Q: The target is an HTH merR-type domain-containing protein from Hahella: MAREIKIDVTYSFTLGELSDRAGVSPDFILELVDLGVLEPTRKDKVLIFESRSLARLQRARRLQRDLDVNLPGIAMCLDLLDEIKQLRWEIDNLRRLHKSEFEE

The starting binder is a nanobody, numbered sequentially: DVQLQESGGGLVQAGGSLRLSCAASGSELIVYDTGWWRQAPGKEREFVARIDVDGTARLADSVKGRFTISIDSAENTLALQMNRLKPEDTAVYYCFADDDGRYWGQGTQVTVSS

Predicted complex (target, then binder):
Amino acid sequence: MAREIKIDVTYSFTLGELSDRAGVSPDFILELVDLGVLEPTRKDKVLIFESRSLARLQRARRLQRDLDVNLPGIAMCLDLLDEIKQLRWEIDNLRRLHKSEFEE
Amino acid sequence: DVQLQESGGGLVQAGGSLRLSCAASGSELIVYDTGWWRQAPGKEREFVARIDVDGTARLADSVKGRFTISIDSAENTLALQMNRLKPEDTAVYYCFADDDGRYWGQGTQVTVSS
């Protein structure tokens, strides 16, 4: 089985730190939490966000700023983009196996 | 946009070690799924290793136990430590970053002599 390896570069952010790092208001972040777009953990009654949340928040900001997509639309787009990435990986795996079978 | 540049390739004898680096500019690596593919002459690109945004690493079965992937966020670099190299590891190694699209480096040649 493949071993899961965690790396030292994982970051954690409070709401304020994430707001400052991403350049968006805390209210915008909390709206994304309410929609399930961001899934922080609660530690000692403080919301803690990780690197995945920063990545998703930056993608959400681009959708809102550049395309004027509303928050429910942002949530749907991010879910669809995640699915597209997963499907691309699955296609790459199928192409490798398919090519191997025919190129013998 | 993120731009990627590999370095650290070269010629090494079988059993030796090499460390590849991938310098990123334009964006921070920690917000991408990042990793390495390789392409030997006359073959399709082959997956080598990946680190997901959540820090989970996955390596191809052919390199497990020999290769290690890591990110140095302070230097904004992705690294591939390659130990116990075999002639079949000879290839051009490409780093990648993946989010809404896929970004590739230019590649660095690794040649393992017997």
């Amino acid at each position: 089985m493949a071993r899961e390896i965690k790396i030292d570069v994982t970051y954690s952010f409070t709401l304020g730190e994430l707001s400052d790092r991403a350049g968006v208001s805390p209210d915008f972040i909390l709206e994304l939490v309410d929609l399930g777009v961001l899934e922080p953990t609660r530690k000692d009654k403080v919301l803690i966000f990780e690197s995945r949340s920063l990545a998703r928040l930056q993608r959400a900001r681009r959708l809102q700023r550049d395309l004027d997509v509303n928050l429910p639309g942002i949530a749907m787009c991010l879910d669809l983009l995640d699915e597209i990435k997963q499907l691309r990986w699955e296609i790459d795996n199928l192409r490798r196996l398919h090519k191997s079978e025919f190129e013998e | 946009d993120v731009q990627l540049q590999e370095s650290g390739g070269g010629l090494v004898q079988a059993g030796g070690s090499l460390r590849l680096s991938c310098a990123a500019s334009g964006s921070e690596l920690i917000v991408y799924d990042t990793g390495w593919w390789r392409q030997a002459p006359g073959k399709e690109r082959e997956f080598v290793a990946r680190i997901d945004v959540d820090g989970t690493a996955r390596l191809a079965d052919s390199v497990k136990g020999r290769f290690t992937i890591s990110i140095d966020s302070a230097e904004n670099t992705l690294a591939l430590q390659m130990n116990r190299l075999k002639p079949e590891d000879t290839a051009v190694y490409y780093c990648f970053a993946d989010d809404d699209g896929r970004y590739w480096g230019q590649g660095t040649q690794v040649t393992v002599s017997s």

Where do they meet?

A: The binder's CDR2 runs along the target's N-terminal strand, while CDR1, CDR3 and the framework meet helices bearing R21, R62, K85, R88 and W89. All structures and binding outcomes here are computed, not measured.

Q: The first step is I51V, where the binder's I51 grazes target I7. Would it hurt the predicted grip?

A: No, binding should hold steady. Valine brushes target V9 instead, and this marginal contact seems to matter little. The starting design remains the parent.

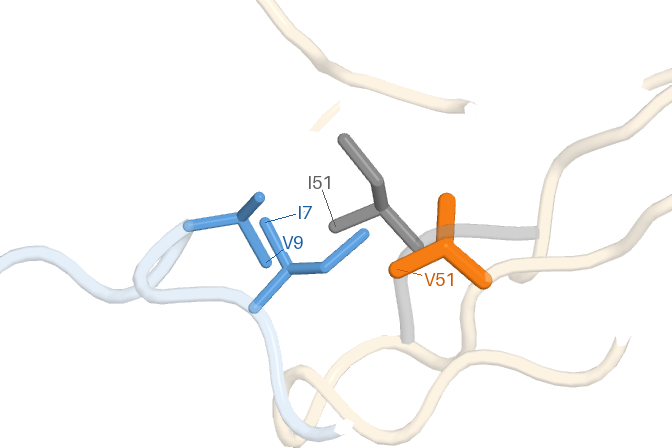
I51V beside target I7 and V9, with the old side chain gray, the new one orange and target residues blue. Here and below, any dashes link polar atoms that lie close in one sampled model; the discussion ignores those that don't recur across predictions.

Q: Binder D33 and R102 form salt bridges with target K85 and D92, respectively. Would D33E+R102K change predicted binding?

A: Yes, it is weaker, and no reliable pose emerges. Both charges survive, so side-chain shape may matter, though either mutation could be responsible.

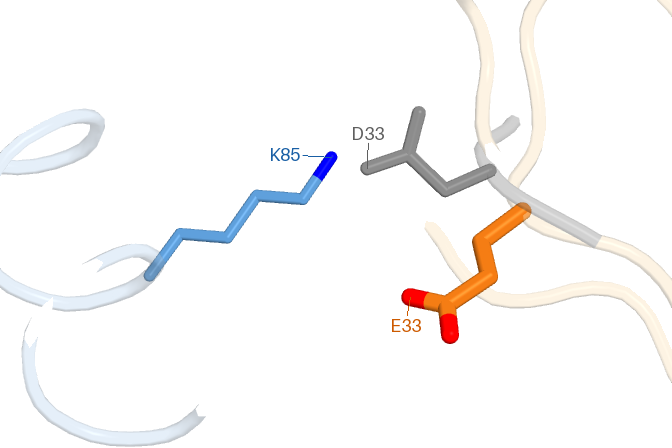
D33E beside target K85.

Q: Binder G55 skims target K6 and I7, and R58 has no lasting contact. With G55M+R58Q, is the binder modelled as less sticky?

A: No, far stickier, and this becomes the parent. M55 makes a backbone hydrogen bond with target I7 and nestles against I7 and Y11, while Q58 brushes target A2 and R3. Added hydrophobic contact plausibly helps, as might shedding a positive charge, but the effects cannot be separated.

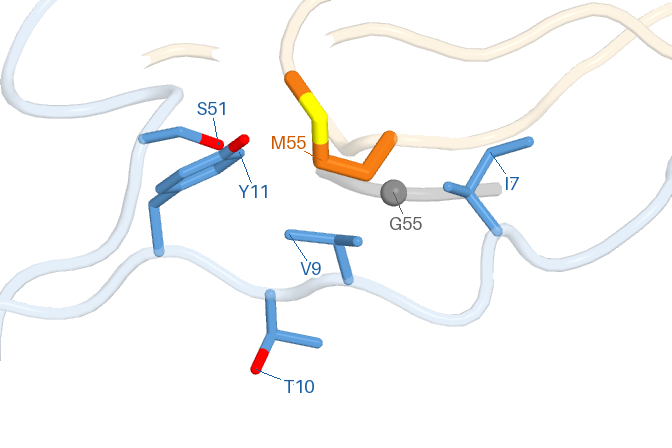
G55M among target I7, V9, Y11 and S51.

Q: Binder E28 pairs with target R21, M55 lies on I7 and Y11, and D100 pairs with R59 and R62. Is E28K+M55W+D100H predicted to be the better binder?

A: No, far worse, with no dependable placement. Lost charge pairing and tryptophan's bulk are both suspects.

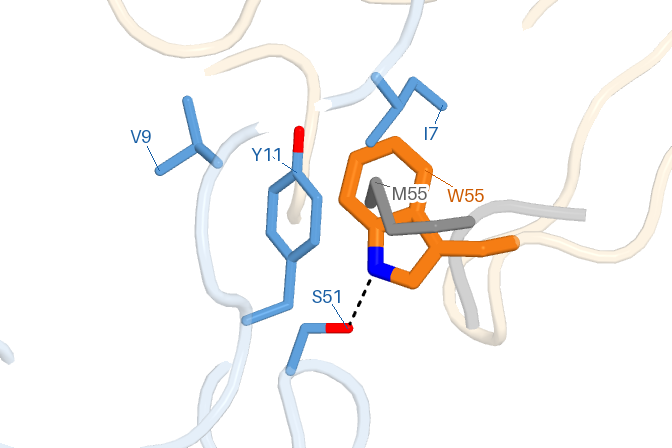
M55W among target I7, V9, Y11 and S51.

Q: E28D shortens the acid paired with target R21. Is it expected to bind worse?

A: No, about equally, so the parent stays. Aspartate keeps the salt bridge, suggesting either length serves.

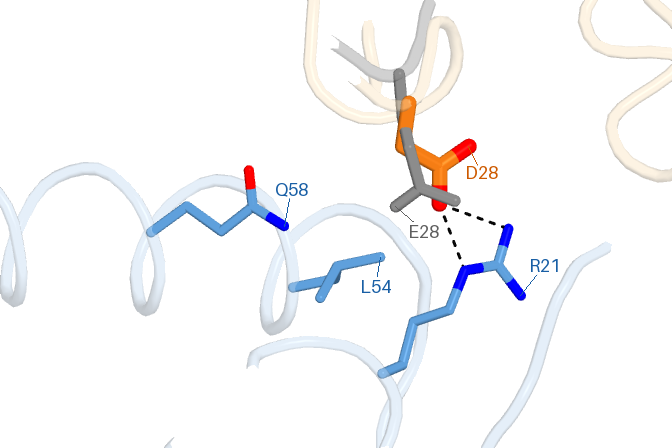
E28D near target R21, L54 and Q58.

Q: Binder A57 shares a backbone hydrogen bond with target I5. How does A57L alter the modelled interaction?

A: It is diminished. Leucine keeps the bond and adds contact with target I5 and I7, so the contacts do not explain the loss.

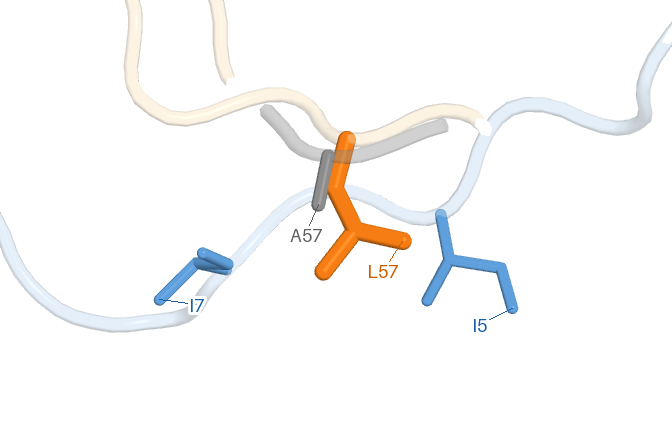
A57L beside target I5 and I7.

Q: Binder V31 rests on target L54 and A55. Would V31F hurt the predicted grip?

A: Yes, severely, and the model finds no convincing pose. The ring is probably too large for this spot against the helix.

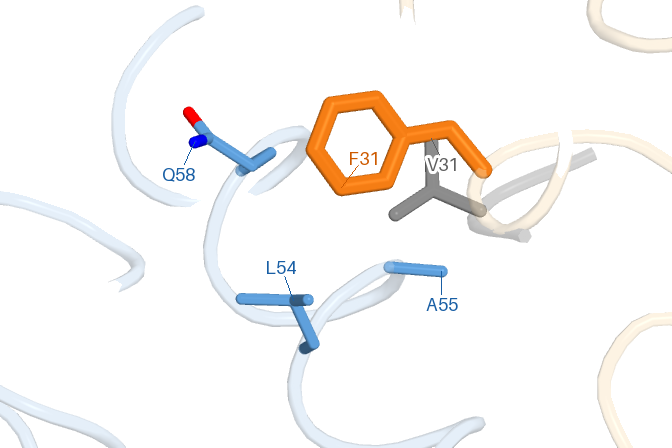
V31F beside target L54, A55 and Q58.

Q: Binder D98 forms a salt bridge with target R88. Would D98E make any difference to predicted binding?

A: Yes, it is stronger, giving a new parent. Glutamate keeps that bridge and also lies against target K85. Its extra reach likely helps, even though binder D100 loses its bridge to R59.

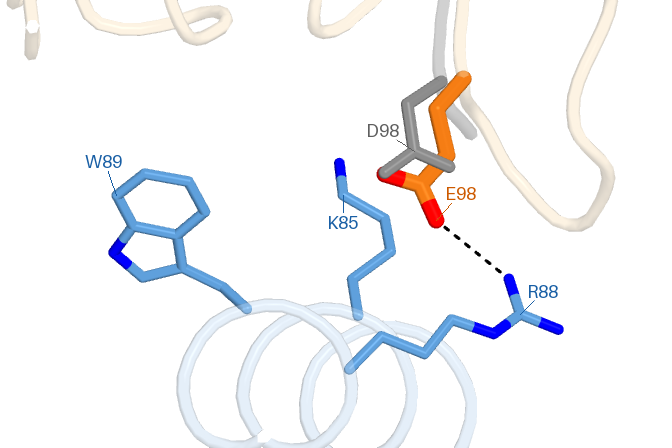
D98E among target K85, R88 and W89.

Q: Binder V31 sits on target L54 and A55, while E98 and D99 pair with R88 and R62. With V31T+E98N+D99I, is the binder predicted to be less sticky?

A: Yes, much less, with no trustworthy pose. Removing acids from a basic patch may be costly, as may putting a hydroxyl against hydrophobic residues.

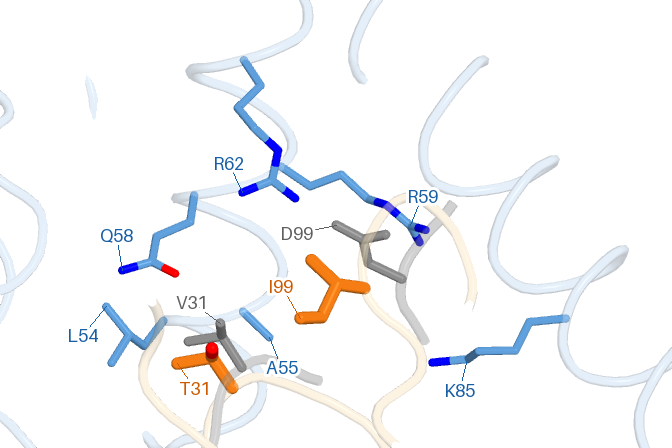
V31T and D99I with target L54, A55, R59 and R62.

Q: Binder E28 pairs with target R21, V31 meets L54 and A55, and Y32 has no stable contact. Is E28D+V31A+Y32I predicted to bind better?

A: Yes, and it becomes the parent. D28 and A31 keep the same partners, I32 still has none, and D100 regains target R59, though binder S73 loses a hydrogen bond to Y11. E28D alone was neutral earlier, which points toward the other mutations without singling one out.

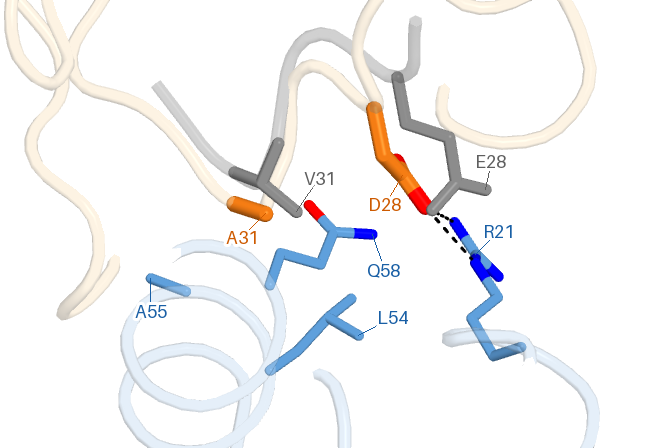
V31A and E28D with target R21, L54, A55 and Q58.

Q: Binder D100 forms salt bridges with target R59 and R62. Is D100Y expected to bind worse?

A: Yes, worse. Tyrosine leans on target R59, R62 and L81 and hydrogen-bonds to R62, which apparently cannot replace charge pairing.

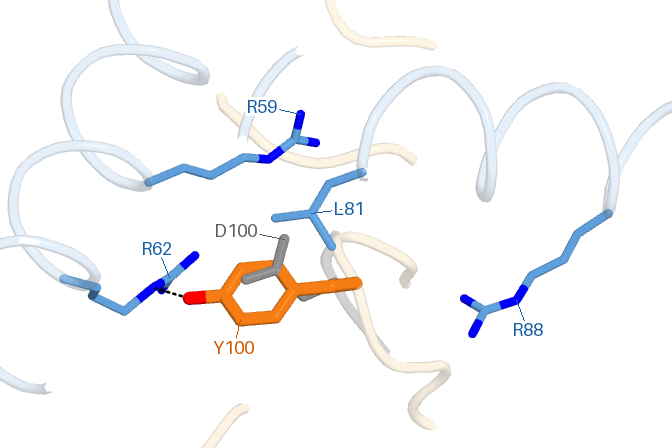
D100Y among target R59, R62, L81 and R88.

Q: Binder T34 and D52 lack steady contacts, and G101 just reaches target R88. How does T34V+D52L+G101R alter the modelled interaction?

A: It is essentially unaltered, so the parent stays. V34 and L52 remain uninvolved, and R101 only grazes R88. Nearby gains and losses may cancel: binder T56 meets target K6, while binder D54 loses its bridge to R52.

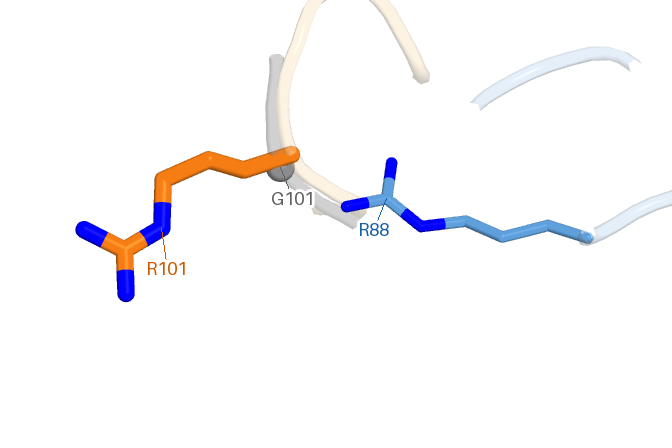
G101R beside target R88.

Q: Binder D33 pairs with target K85, I51 lies on I7, and E98 pairs with R88. Would D33Y+I51Y+E98Q hurt the predicted grip?

A: Yes, greatly, and no clear pose results. Losing the acids is a plausible cause, though the tyrosines could also crowd the interface.

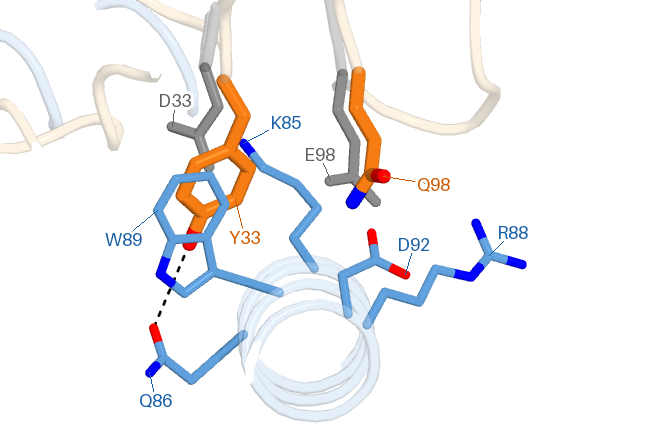
D33Y and E98Q near target K85, R88 and W89.

Q: Would G101R alone, replacing the glycine that skims target R88, change predicted binding?

A: No, essentially not, and it is not kept. The arginine finds no steady partner, which may be why its charge is tolerated.

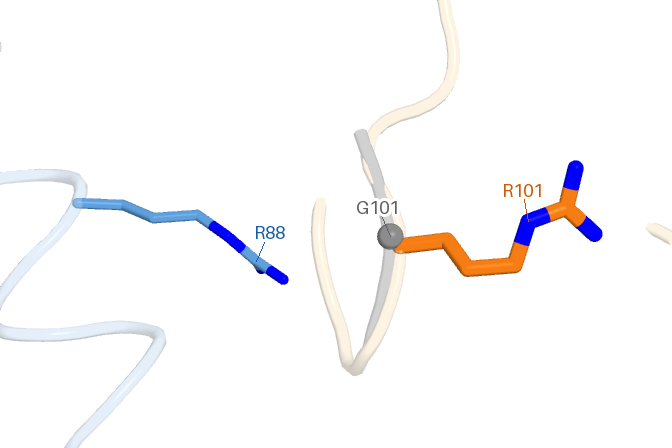
G101R on its own, near target R88.

Q: Binder T34 makes no lasting target contact. With T34V alone, is the binder modelled as less sticky?

A: No, about equally sticky, and the parent stands. Valine is similar in size and likewise stays out of the interface.

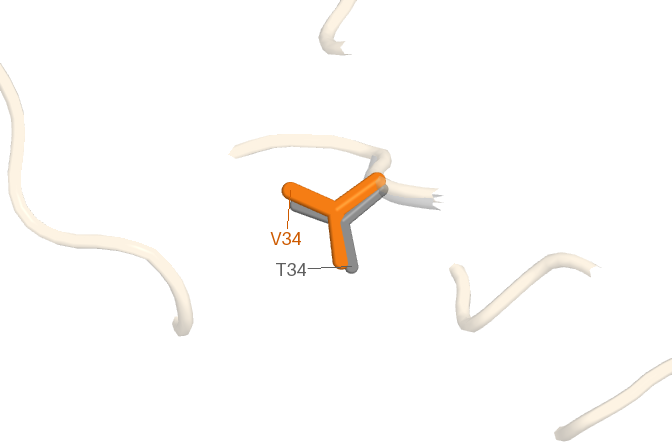
T34V, with no target residue close enough to draw.

Q: Binder R50 lies on target W89, D99 pairs with R62, and G101 grazes R88. Is R50D+D99R+G101E predicted to be the better binder?

A: No, far worse. D50 and E101 have no steady partners, R99 puts like charge beside target R62, and binder W37 and F47 lose contact with D92 and W89. Repulsion and lost packing may both contribute.

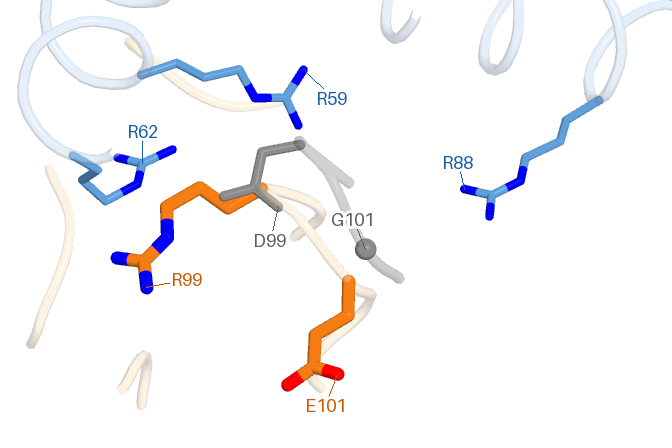
D99R and G101E near target R59, R62 and R88.

Q: Binder V53 touches target S51, R52 and A55, A57 bonds to the I5 backbone, and D99 pairs with R62. Is V53I+A57R+D99N expected to bind worse?

A: Yes, far worse, and the binder shifts position. I53 keeps its partners, but R57 loses the backbone bond and N99 the salt bridge, making those the likelier causes.

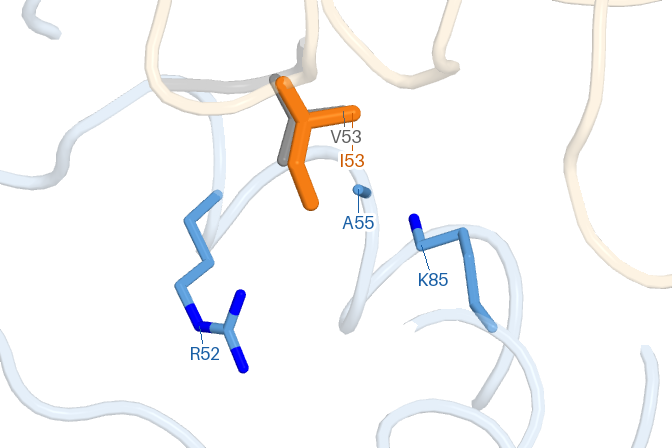
V53I near target R52, A55 and K85.

Q: Binder R50 rests against target W89. How does R50W alter the modelled interaction?

A: It is sharply diminished. Tryptophan still meets W89, but binder W37 loses contact with target D92. The rigid ring may disturb neighboring packing, though the contacts only partly explain so large a drop.

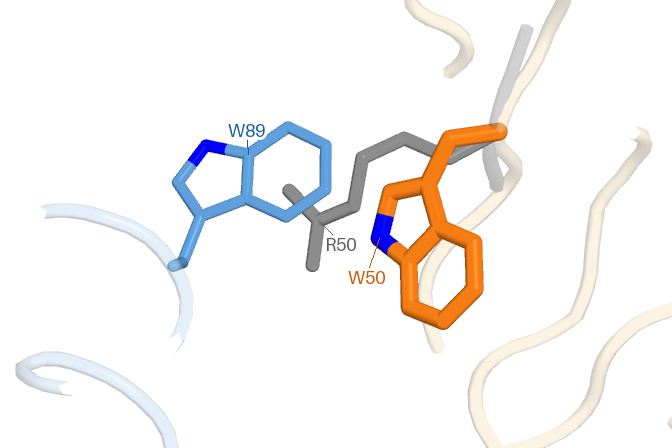
R50W beside target W89.

Q: Which design comes out best overall?

A: The one carrying E28D+V31A+Y32I+G55M+R58Q+D98E. It is predicted to bind far better than the start, with moderate confidence in the modelled interface.

Its sequence is: DVQLQESGGGLVQAGGSLRLSCAASGSDLIAIDTGWWRQAPGKEREFVARIDVDMTAQLADSVKGRFTISIDSAENTLALQMNRLKPEDTAVYYCFAEDDGRYWGQGTQVTVSS

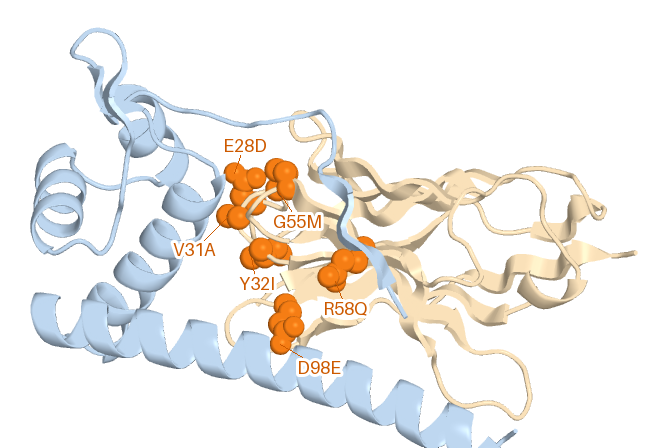
The final complex, with the target pale blue, the binder pale orange and side chains that differ from the start as orange spheres.

Q: What does this target want from a binder?

A: The predictions favor acids facing its basic residues: binder D or E at 28 for target R21, D33 for K85, E98 for R88, D99 for R62, and D100 for R59 and R62. The evidence is most direct at 98, where glutamate outperforms aspartate, and at 100, where tyrosine falls short.

They also favor CDR2 pairing with the target's strand through the backbones of 55 and 57, with methionine at 55 against target I7 and Y11, accompanied by Q58, and alanine at 57. Binder position 31 suits a small hydrophobic side chain against target L54 and A55. Binder R50 is best left on target W89, and R102 paired with D92, while 34 and 101 tolerate the changes tried.

The models argue against added bulk at 31, 50 and 57, and against neutralizing or reversing the acids that face the target's basic helices.